User: The target is a MarR family DNA-binding transcriptional regulator from Bradyrhizobium, and the binder is a nanobody.

Target: MTEKEYPERTVRDFIWNIVEIHSQLEEIHKSWAQLLGISESQWLILMAIDELDEGRGVSGTAVANKLRIHPAFVTNQTKKLEKLGLLVRVTSPDDARFLEISLTQKALTDIANLSIKRQALNSTIFAELDEETLRYLNRRLSSIAKNSRLASQKLALGVL

Starting nanobody: QVQLVEYGGGSVQAGGYLRLSCVASGSTSGIKLMGWYRQAPGKERELVASITGGGDTDYADSVKGRFTISRDNAKNTVYLQMNSLKPEDTAVYYCAAFLFVFFGGDYWGQGTQVTVSS

Computed backbone of the complex, before any changes:
């Protein structure tokens, strides 16, 4: 295995670009969550449920794994979201010991109406990119995300 | 994949009516929401009416009492009955289907023009 060396400015620029993009996406998510009367964390939990639910609901563990957050936090927040009428928690038909979480029909319609403006937002964010370039970037960013998780694990174990 | 095709657009006098239909084909399982949206020149695309898989409906305030959304699951078709049409209803009407509601709709039709003359 040959270690690559990159100009420090190139790596530094990448890191700061990611920090800025993440911060701006957080502001967008906070703004949209506020329109529903919920927190950004609650918005992300709903978004993860929507992404993971293939018609049968999802477990709190699956949501926690998707978002890289503690399962107890998901349990606490999904109880609050259920009280707001944005999700339901029901016994799994396959195993009564487990709960399946799904968005309510109210949540589906309210979020869909808010997210229609996402097209205009995306046009602004990706104004200089065509579809081919955006697909290429997604592949590279996915690879970097995977390698960053590996690097973080190695660091935690002291093998770096 | 899902393909959506709109039918029923056209020109009508104020006070008239039209019925739009949206036929869905392909892999339609997993669609959580379908709806009609419209876009007038120089304006943003806006909700007209939506219907969930469970049959719950939602309407823009500007069309409540005049428009009715319904679906025929056997035909994979969603309808928009538009009564008491006004010049303000003039727009391109789009059918949309959402597998994921956070990202602005997964499938869209090409749109059908509705023109209401005074």

How does this design sit on the target?

Model: Every structure and outcome here is computed, with no binding measured. Numbering runs sequentially along each chain, without an antibody scheme.

The nanobody lies across a mostly helical surface. In CDR3, its Phe102 nestles among the target's Trp43, Leu46, Met47, Asp50 and Ile111, while its Val101 meets Leu108, Ile111 and Ala112. Lys32 of CDR1 forms a salt bridge with target Asp50, CDR2 rests against target Gln105, and the framework covers target Asn113 and Ile116.

User: What happens with Asp58 to Asn in CDR2 and Phe100 to Ile in CDR3?

Model: Predicted binding is about the same, so the starting design remains the current lead. Asp58 only grazes target Thr109, whereas the neutral Asn rests against target Gln105. Ile100 largely gives up the ring's contact with target Asp50 and Glu51. The changes may cancel, or both may matter little.

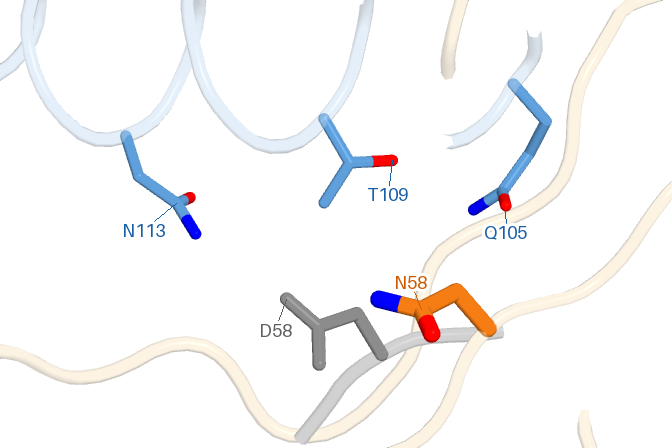
Asp58 to Asn near target Gln105, Thr109 and Asn113, with the old side chain gray, the new one orange and target residues blue. The close-ups each come from a single predicted structure, whose polar contacts are dashed; the text goes by what most predictions agree on, which may be fewer bonds.

User: And Val101 to Met, in CDR3?

Model: This is an equally good predicted binder, and the current lead stays. The longer Met keeps Val's hydrophobic contacts and backbone hydrogen bond to target Asp50, adding side-chain contact there and a backbone bond to target Arg118. Binder Phe100 loses touch with target Glu51. The site seems to tolerate either nonpolar residue.

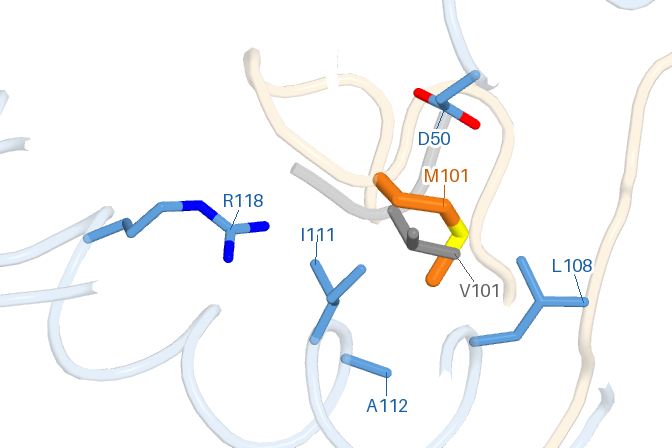
Val101 to Met among target Asp50, Leu108, Ile111, Ala112 and Arg118.

User: What about charges in that loop, Val101 to Lys and Phe103 to Asp?

Model: The pair makes a poorer predicted binder and is dropped. Lys101 leaves the hydrophobic patch to bond with the backbone of target Asp53, and binder Phe100 takes its place. Asp103 trades contact with target Met47 for a salt bridge to Arg118 and a hydrogen bond to Asn122. Binder Phe102 loses target Trp43 and Leu46, so the new polar bonds probably fail to repay the disturbed hydrophobic fit.

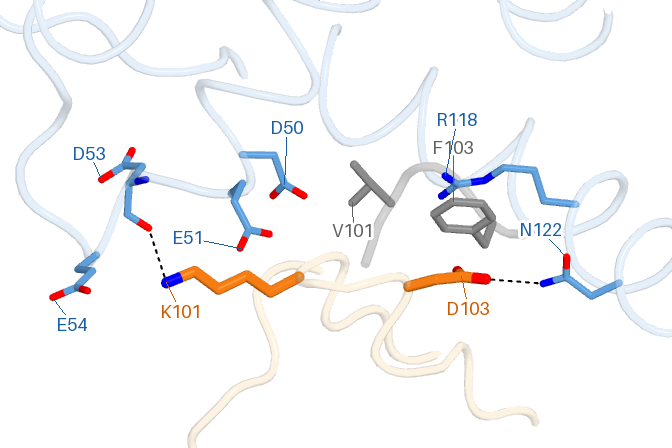
Val101 to Lys and Phe103 to Asp near target Asp50, Asp53, Arg118 and Asn122, with the old binder laid onto the new pose.

User: How do Asp56 to Glu and Asp58 to Ser fare in CDR2?

Model: They give a better predicted binder, which becomes the current lead. Glu56 keeps Asp's contact with target Gln105 and adds a backbone hydrogen bond to it. Ser58 also settles against Gln105, where Asp only brushed target Thr109. A small, uncharged residue may suit this polar surface, though the step cannot separate the two mutations.

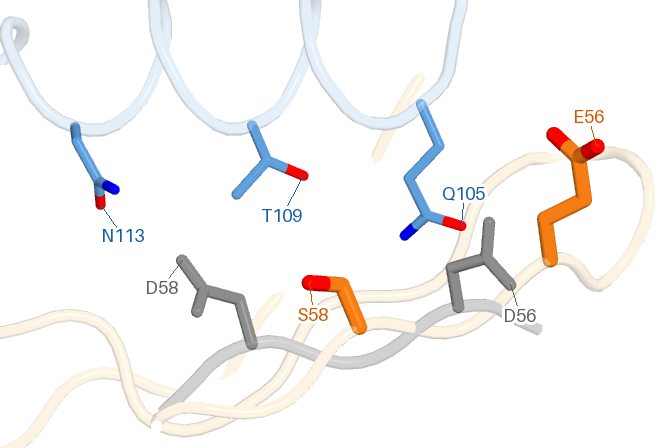
Asp56 to Glu and Asp58 to Ser beside target Gln105, Thr109 and Asn113.

User: Suppose Ser58 to Asp is combined with Asp106 to Glu in CDR3?

Model: The result is a poorer predicted binder, so neither is kept. Asp58 merely skims target Gln105 and Thr109, losing Ser's closer fit. Position 106 stays peripheral, grazing target Ser115 and now Gln119 too. Losing Ser is the likelier cause, though it is not isolated.

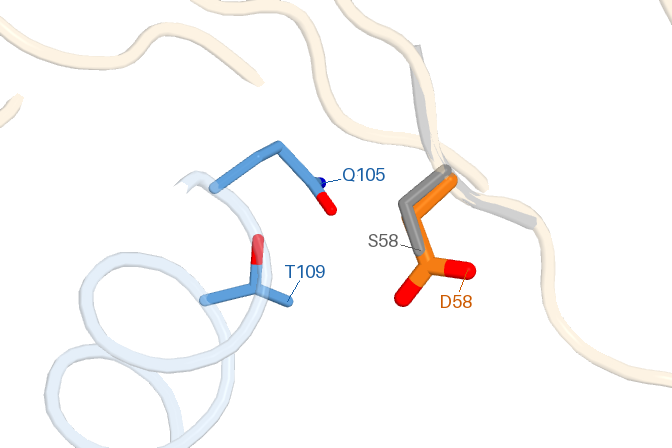
Ser58 to Asp beside target Gln105 and Thr109.

User: What do Ser50 to Arg and Glu56 to Ala do in CDR2?

Model: This variant is a far poorer predicted binder and is discarded. Binder Ser50 hydrogen-bonds to target Gln105 and Thr109, but the long Arg bonds instead to Asn113 and the backbone of Ala112. Ala56 retains little of Glu's hold on Gln105. The binder's Arg45, Leu47 and Phe98 also lose their contacts with target Ile116, Asn113 and Ala112, respectively.

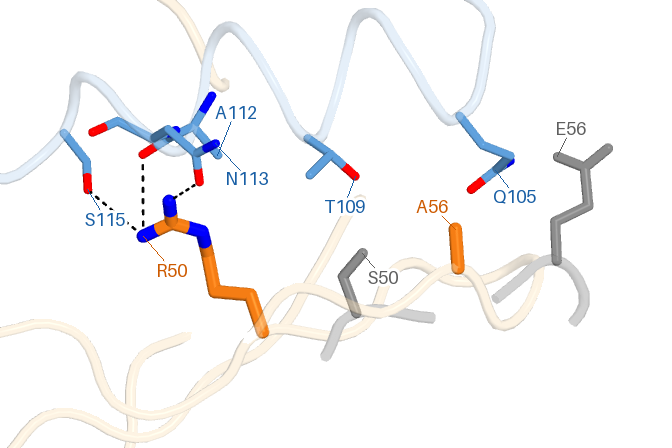
Ser50 to Arg and Glu56 to Ala near target Gln105, Thr109, Ala112 and Asn113.

User: And Ser58 to Gln with Phe98 to Ser in CDR3?

Model: That too is a poorer predicted binder, leaving the current lead unchanged. The longer Gln58 lies against target Thr109 in place of Gln105. Phe98 covers target Ala112, while the small Ser makes no lasting contact. Uncovering that nonpolar spot plausibly hurts, but either mutation could contribute.

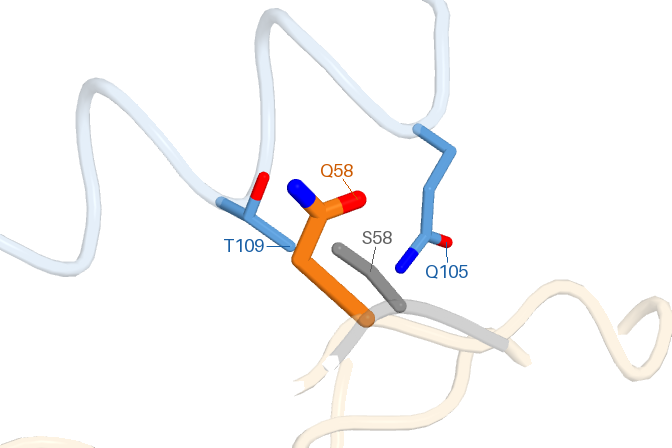
Ser58 to Gln beside target Gln105 and Thr109.

User: What does Ser50 to Arg do alone?

Model: Alone it makes a poorer predicted binder and is not kept. Arg again swaps the bonds to target Gln105 and Thr109 for Ala112 and Asn113, and the same framework and Phe98 contacts disappear. Its bulk probably unsettles the neighbouring fit. The larger drop alongside Ala56 suggests that losing Glu56 carries its own cost.

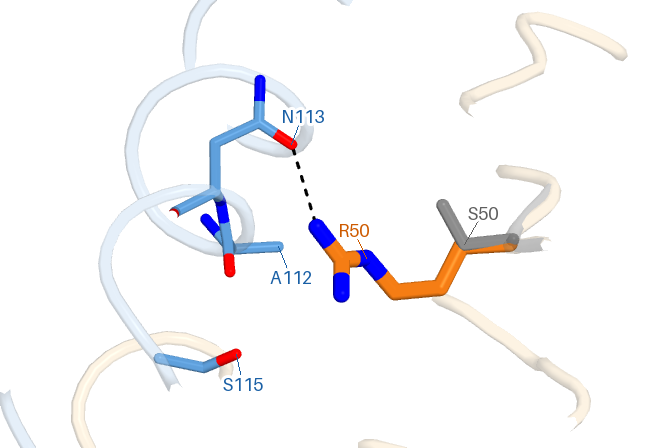
Ser50 to Arg near target Ala112, Asn113 and Ser115, with the old binder laid onto the new pose.

User: How about Thr52 to Val, in CDR2?

Model: It is a comparable predicted binder, so Thr stays. Val replaces a hydroxyl with a methyl, keeping contact with target Gln105 and adding Leu108. Meanwhile, binder Phe102 loses a backbone hydrogen bond to target Arg118. The extra hydrophobic contact brings no net gain.

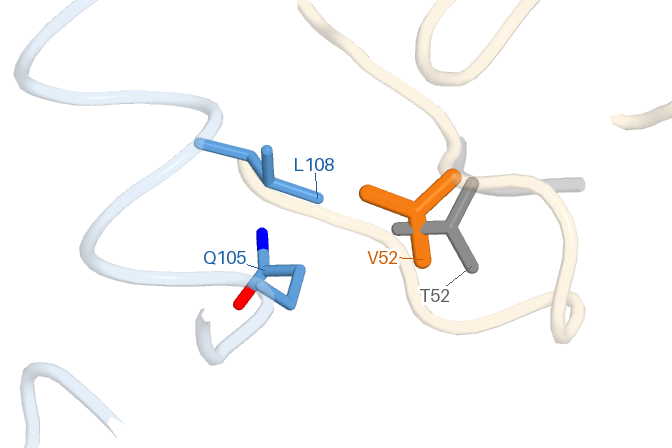
Thr52 to Val beside target Gln105 and Leu108.

User: What comes of Val101 to Met together with Gly104 to Pro in CDR3?

Model: A better predicted binder results, and the current lead takes both mutations. Met101 keeps the backbone bonds to target Asp50 and Arg118 and extends its side-chain contacts to Asp50 and Ala112. Pro104 meets target Asn122, where Gly has no stable contact. Binder Phe100 and Phe103 loosen from target Asp50 and Met47, respectively.

Since Met alone changes little in the starting design, Pro may be the key, perhaps by stiffening the loop, but it is never tested alone.

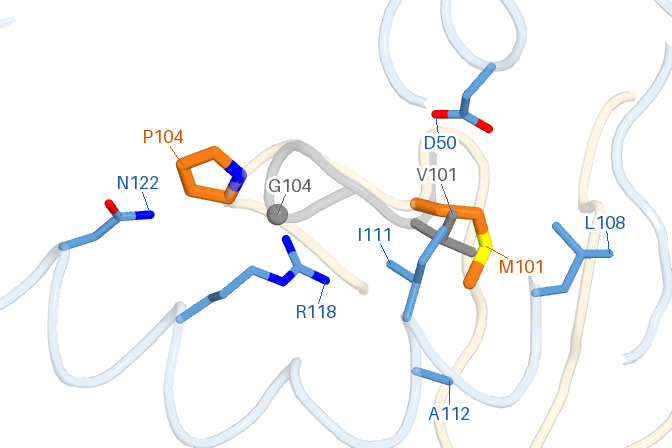
Val101 to Met and Gly104 to Pro near target Asp50, Leu108, Ile111, Arg118 and Asn122.

User: And Lys32 to Arg in CDR1 with Thr52 to Ile?

Model: Together they make a far poorer predicted binder and are set aside. Arg32 preserves Lys's salt bridge and hydrogen bond with target Asp50. Ile52 keeps target Gln105 and adds Leu108, as Val does. Binder Leu33 gains target Ala112, while Met101 loses target Ile111. These modest shifts do not explain so large a drop.

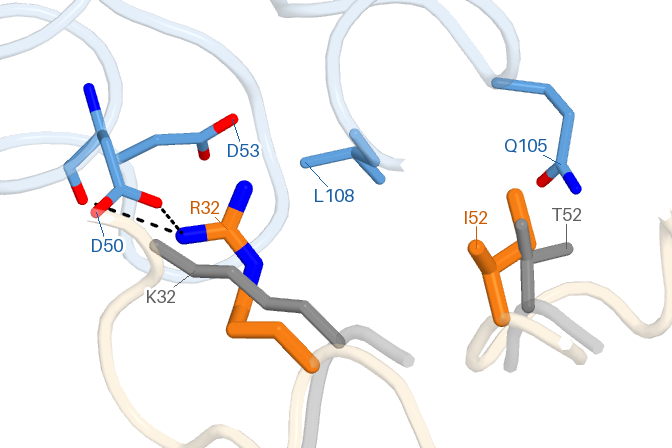
Lys32 to Arg and Thr52 to Ile near target Asp50, Asp53, Gln105 and Leu108.

User: What about Leu33 to Val, in CDR1?

Model: It is a much poorer predicted binder, so Leu remains. Both side chains touch target Leu108, and the contacts offer no explanation. Possibly the shorter, beta-branched Val fills the space less well or changes how the neighbouring loops are supported.

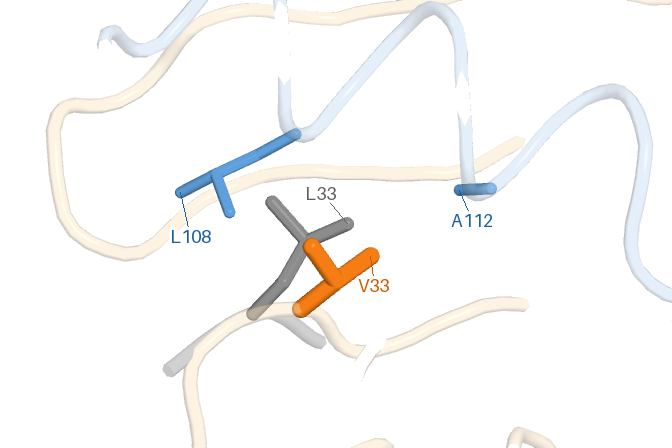
Leu33 to Val beside target Leu108 and Ala112.

User: What if the mutation is Phe102 to Ser?

Model: The design becomes a poorer predicted binder, and Phe is retained. Ser loses the ring's contacts with target Trp43, Leu46, Met47, Asp50 and Ile111. Its backbone still bonds to target Arg118 and now to Asp50, and binder Gly105 gains a backbone bond to target Ser115. These apparently cannot compensate for emptying a largely hydrophobic pocket.

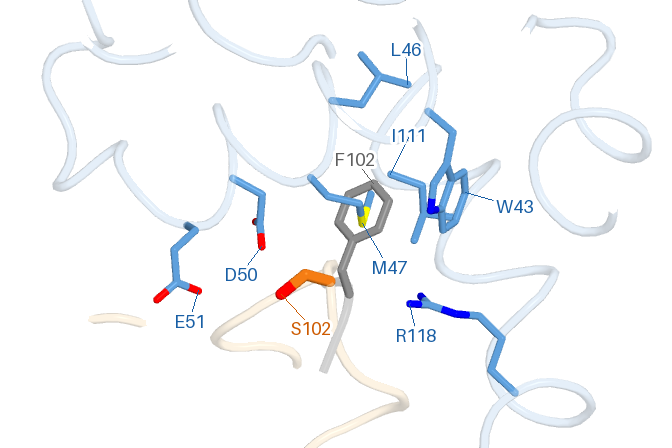
Phe102 to Ser among target Trp43, Leu46, Met47, Asp50, Ile111 and Arg118.

User: How does Thr52 to Asn turn out?

Model: It is a better predicted binder and becomes the current lead. Thr simply rests against target Gln105, whereas Asn also hydrogen-bonds to it. Binder Ser50 and Ser58 gain bonds to Gln105 as well, although Phe100 slips from target Glu51. The amide, able to donate and accept hydrogen bonds, seems to organize a polar network that Val or Ile cannot join.

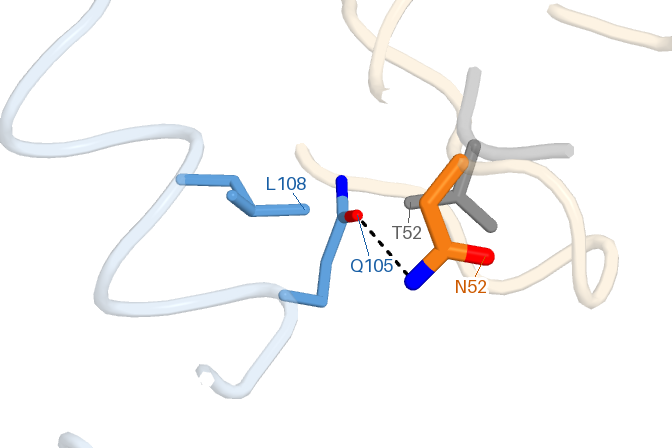
Thr52 to Asn beside target Gln105 and Leu108.

User: What happens with Glu56 to Asp and Phe100 to Gly?

Model: The outcome is a far poorer predicted binder, and the current lead stands. Asp56 still touches target Gln105 and adds a backbone bond, but binder Ser58 loses its hydrogen bonds to Gln105 and Thr109. Phe100 only skims target Asp50 and Glu51 here, and Gly skims just Asp50. A weakened polar network or a floppier CDR3 could be responsible.

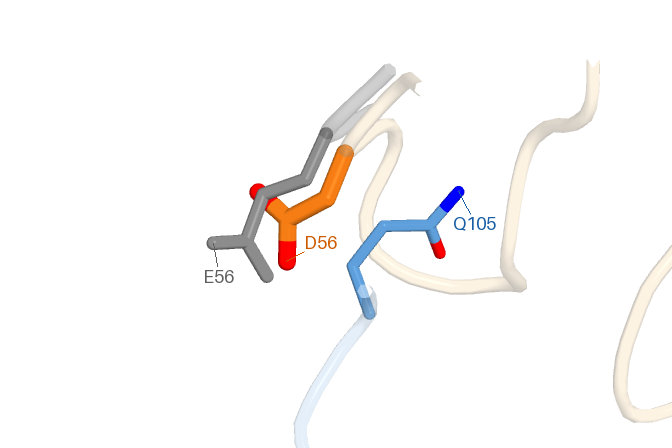
Glu56 to Asp beside target Gln105.

User: And Leu33 to Thr with Phe98 to Leu?

Model: This is a much poorer predicted binder and is not carried forward. In the current lead, Leu33 meets target Leu108, and Phe98 covers target Ala112 and Ser115. The variant cannot be placed reliably, so its contacts are unknown. Thr is short and beta-branched like Val, which makes position 33 a suspect without clearing Leu98.

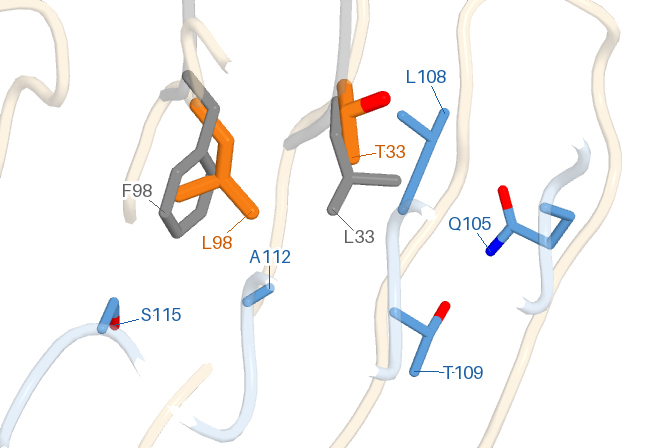
Leu33 to Thr and Phe98 to Leu near target Leu108, Ala112 and Ser115, with the variant laid onto the earlier design's pose.

User: Which design comes out best overall?

Model: The current lead, carrying Asn52, Glu56, Ser58, Met101 and Pro104, is a far better predicted binder than the start, with a confidently modelled interface.

Final nanobody: QVQLVEYGGGSVQAGGYLRLSCVASGSTSGIKLMGWYRQAPGKERELVASINGGGETSYADSVKGRFTISRDNAKNTVYLQMNSLKPEDTAVYYCAAFLFMFFPGDYWGQGTQVTVSS

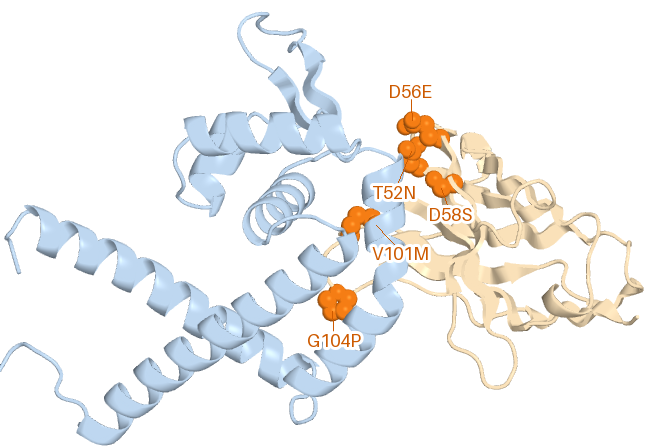
The whole final complex, with the target pale blue, the binder pale orange and side chains that differ from the start as orange spheres.

User: So what does this target want from a binder?

Model: The predictions favor a hydrophobic CDR3 beside a polar CDR2. Binder position 102 suits a large aromatic ring in the pocket around target Trp43, Leu46, Met47 and Ile111. Nonpolar Met or Val fits at 101, with Met best when paired with Pro104. Leu33 and Phe98 cover target Leu108 and Ala112, Lys32 pairs with target Asp50, and the framework holds the stretch from target Ala112 to Ile116.

Around target Gln105 and Thr109, the predictions favor the binder's compact hydrogen-bonding Ser50, Asn52 and Ser58, with Glu56 alongside. They disfavor bulky Arg at 50, Val at 33 and Ser at 102. On the weaker evidence of paired mutations, they also argue against charges at 101 and 103, Asp or Gln at 58, Gly at 100, smaller residues at 56 or 98, and Arg32 with Ile52.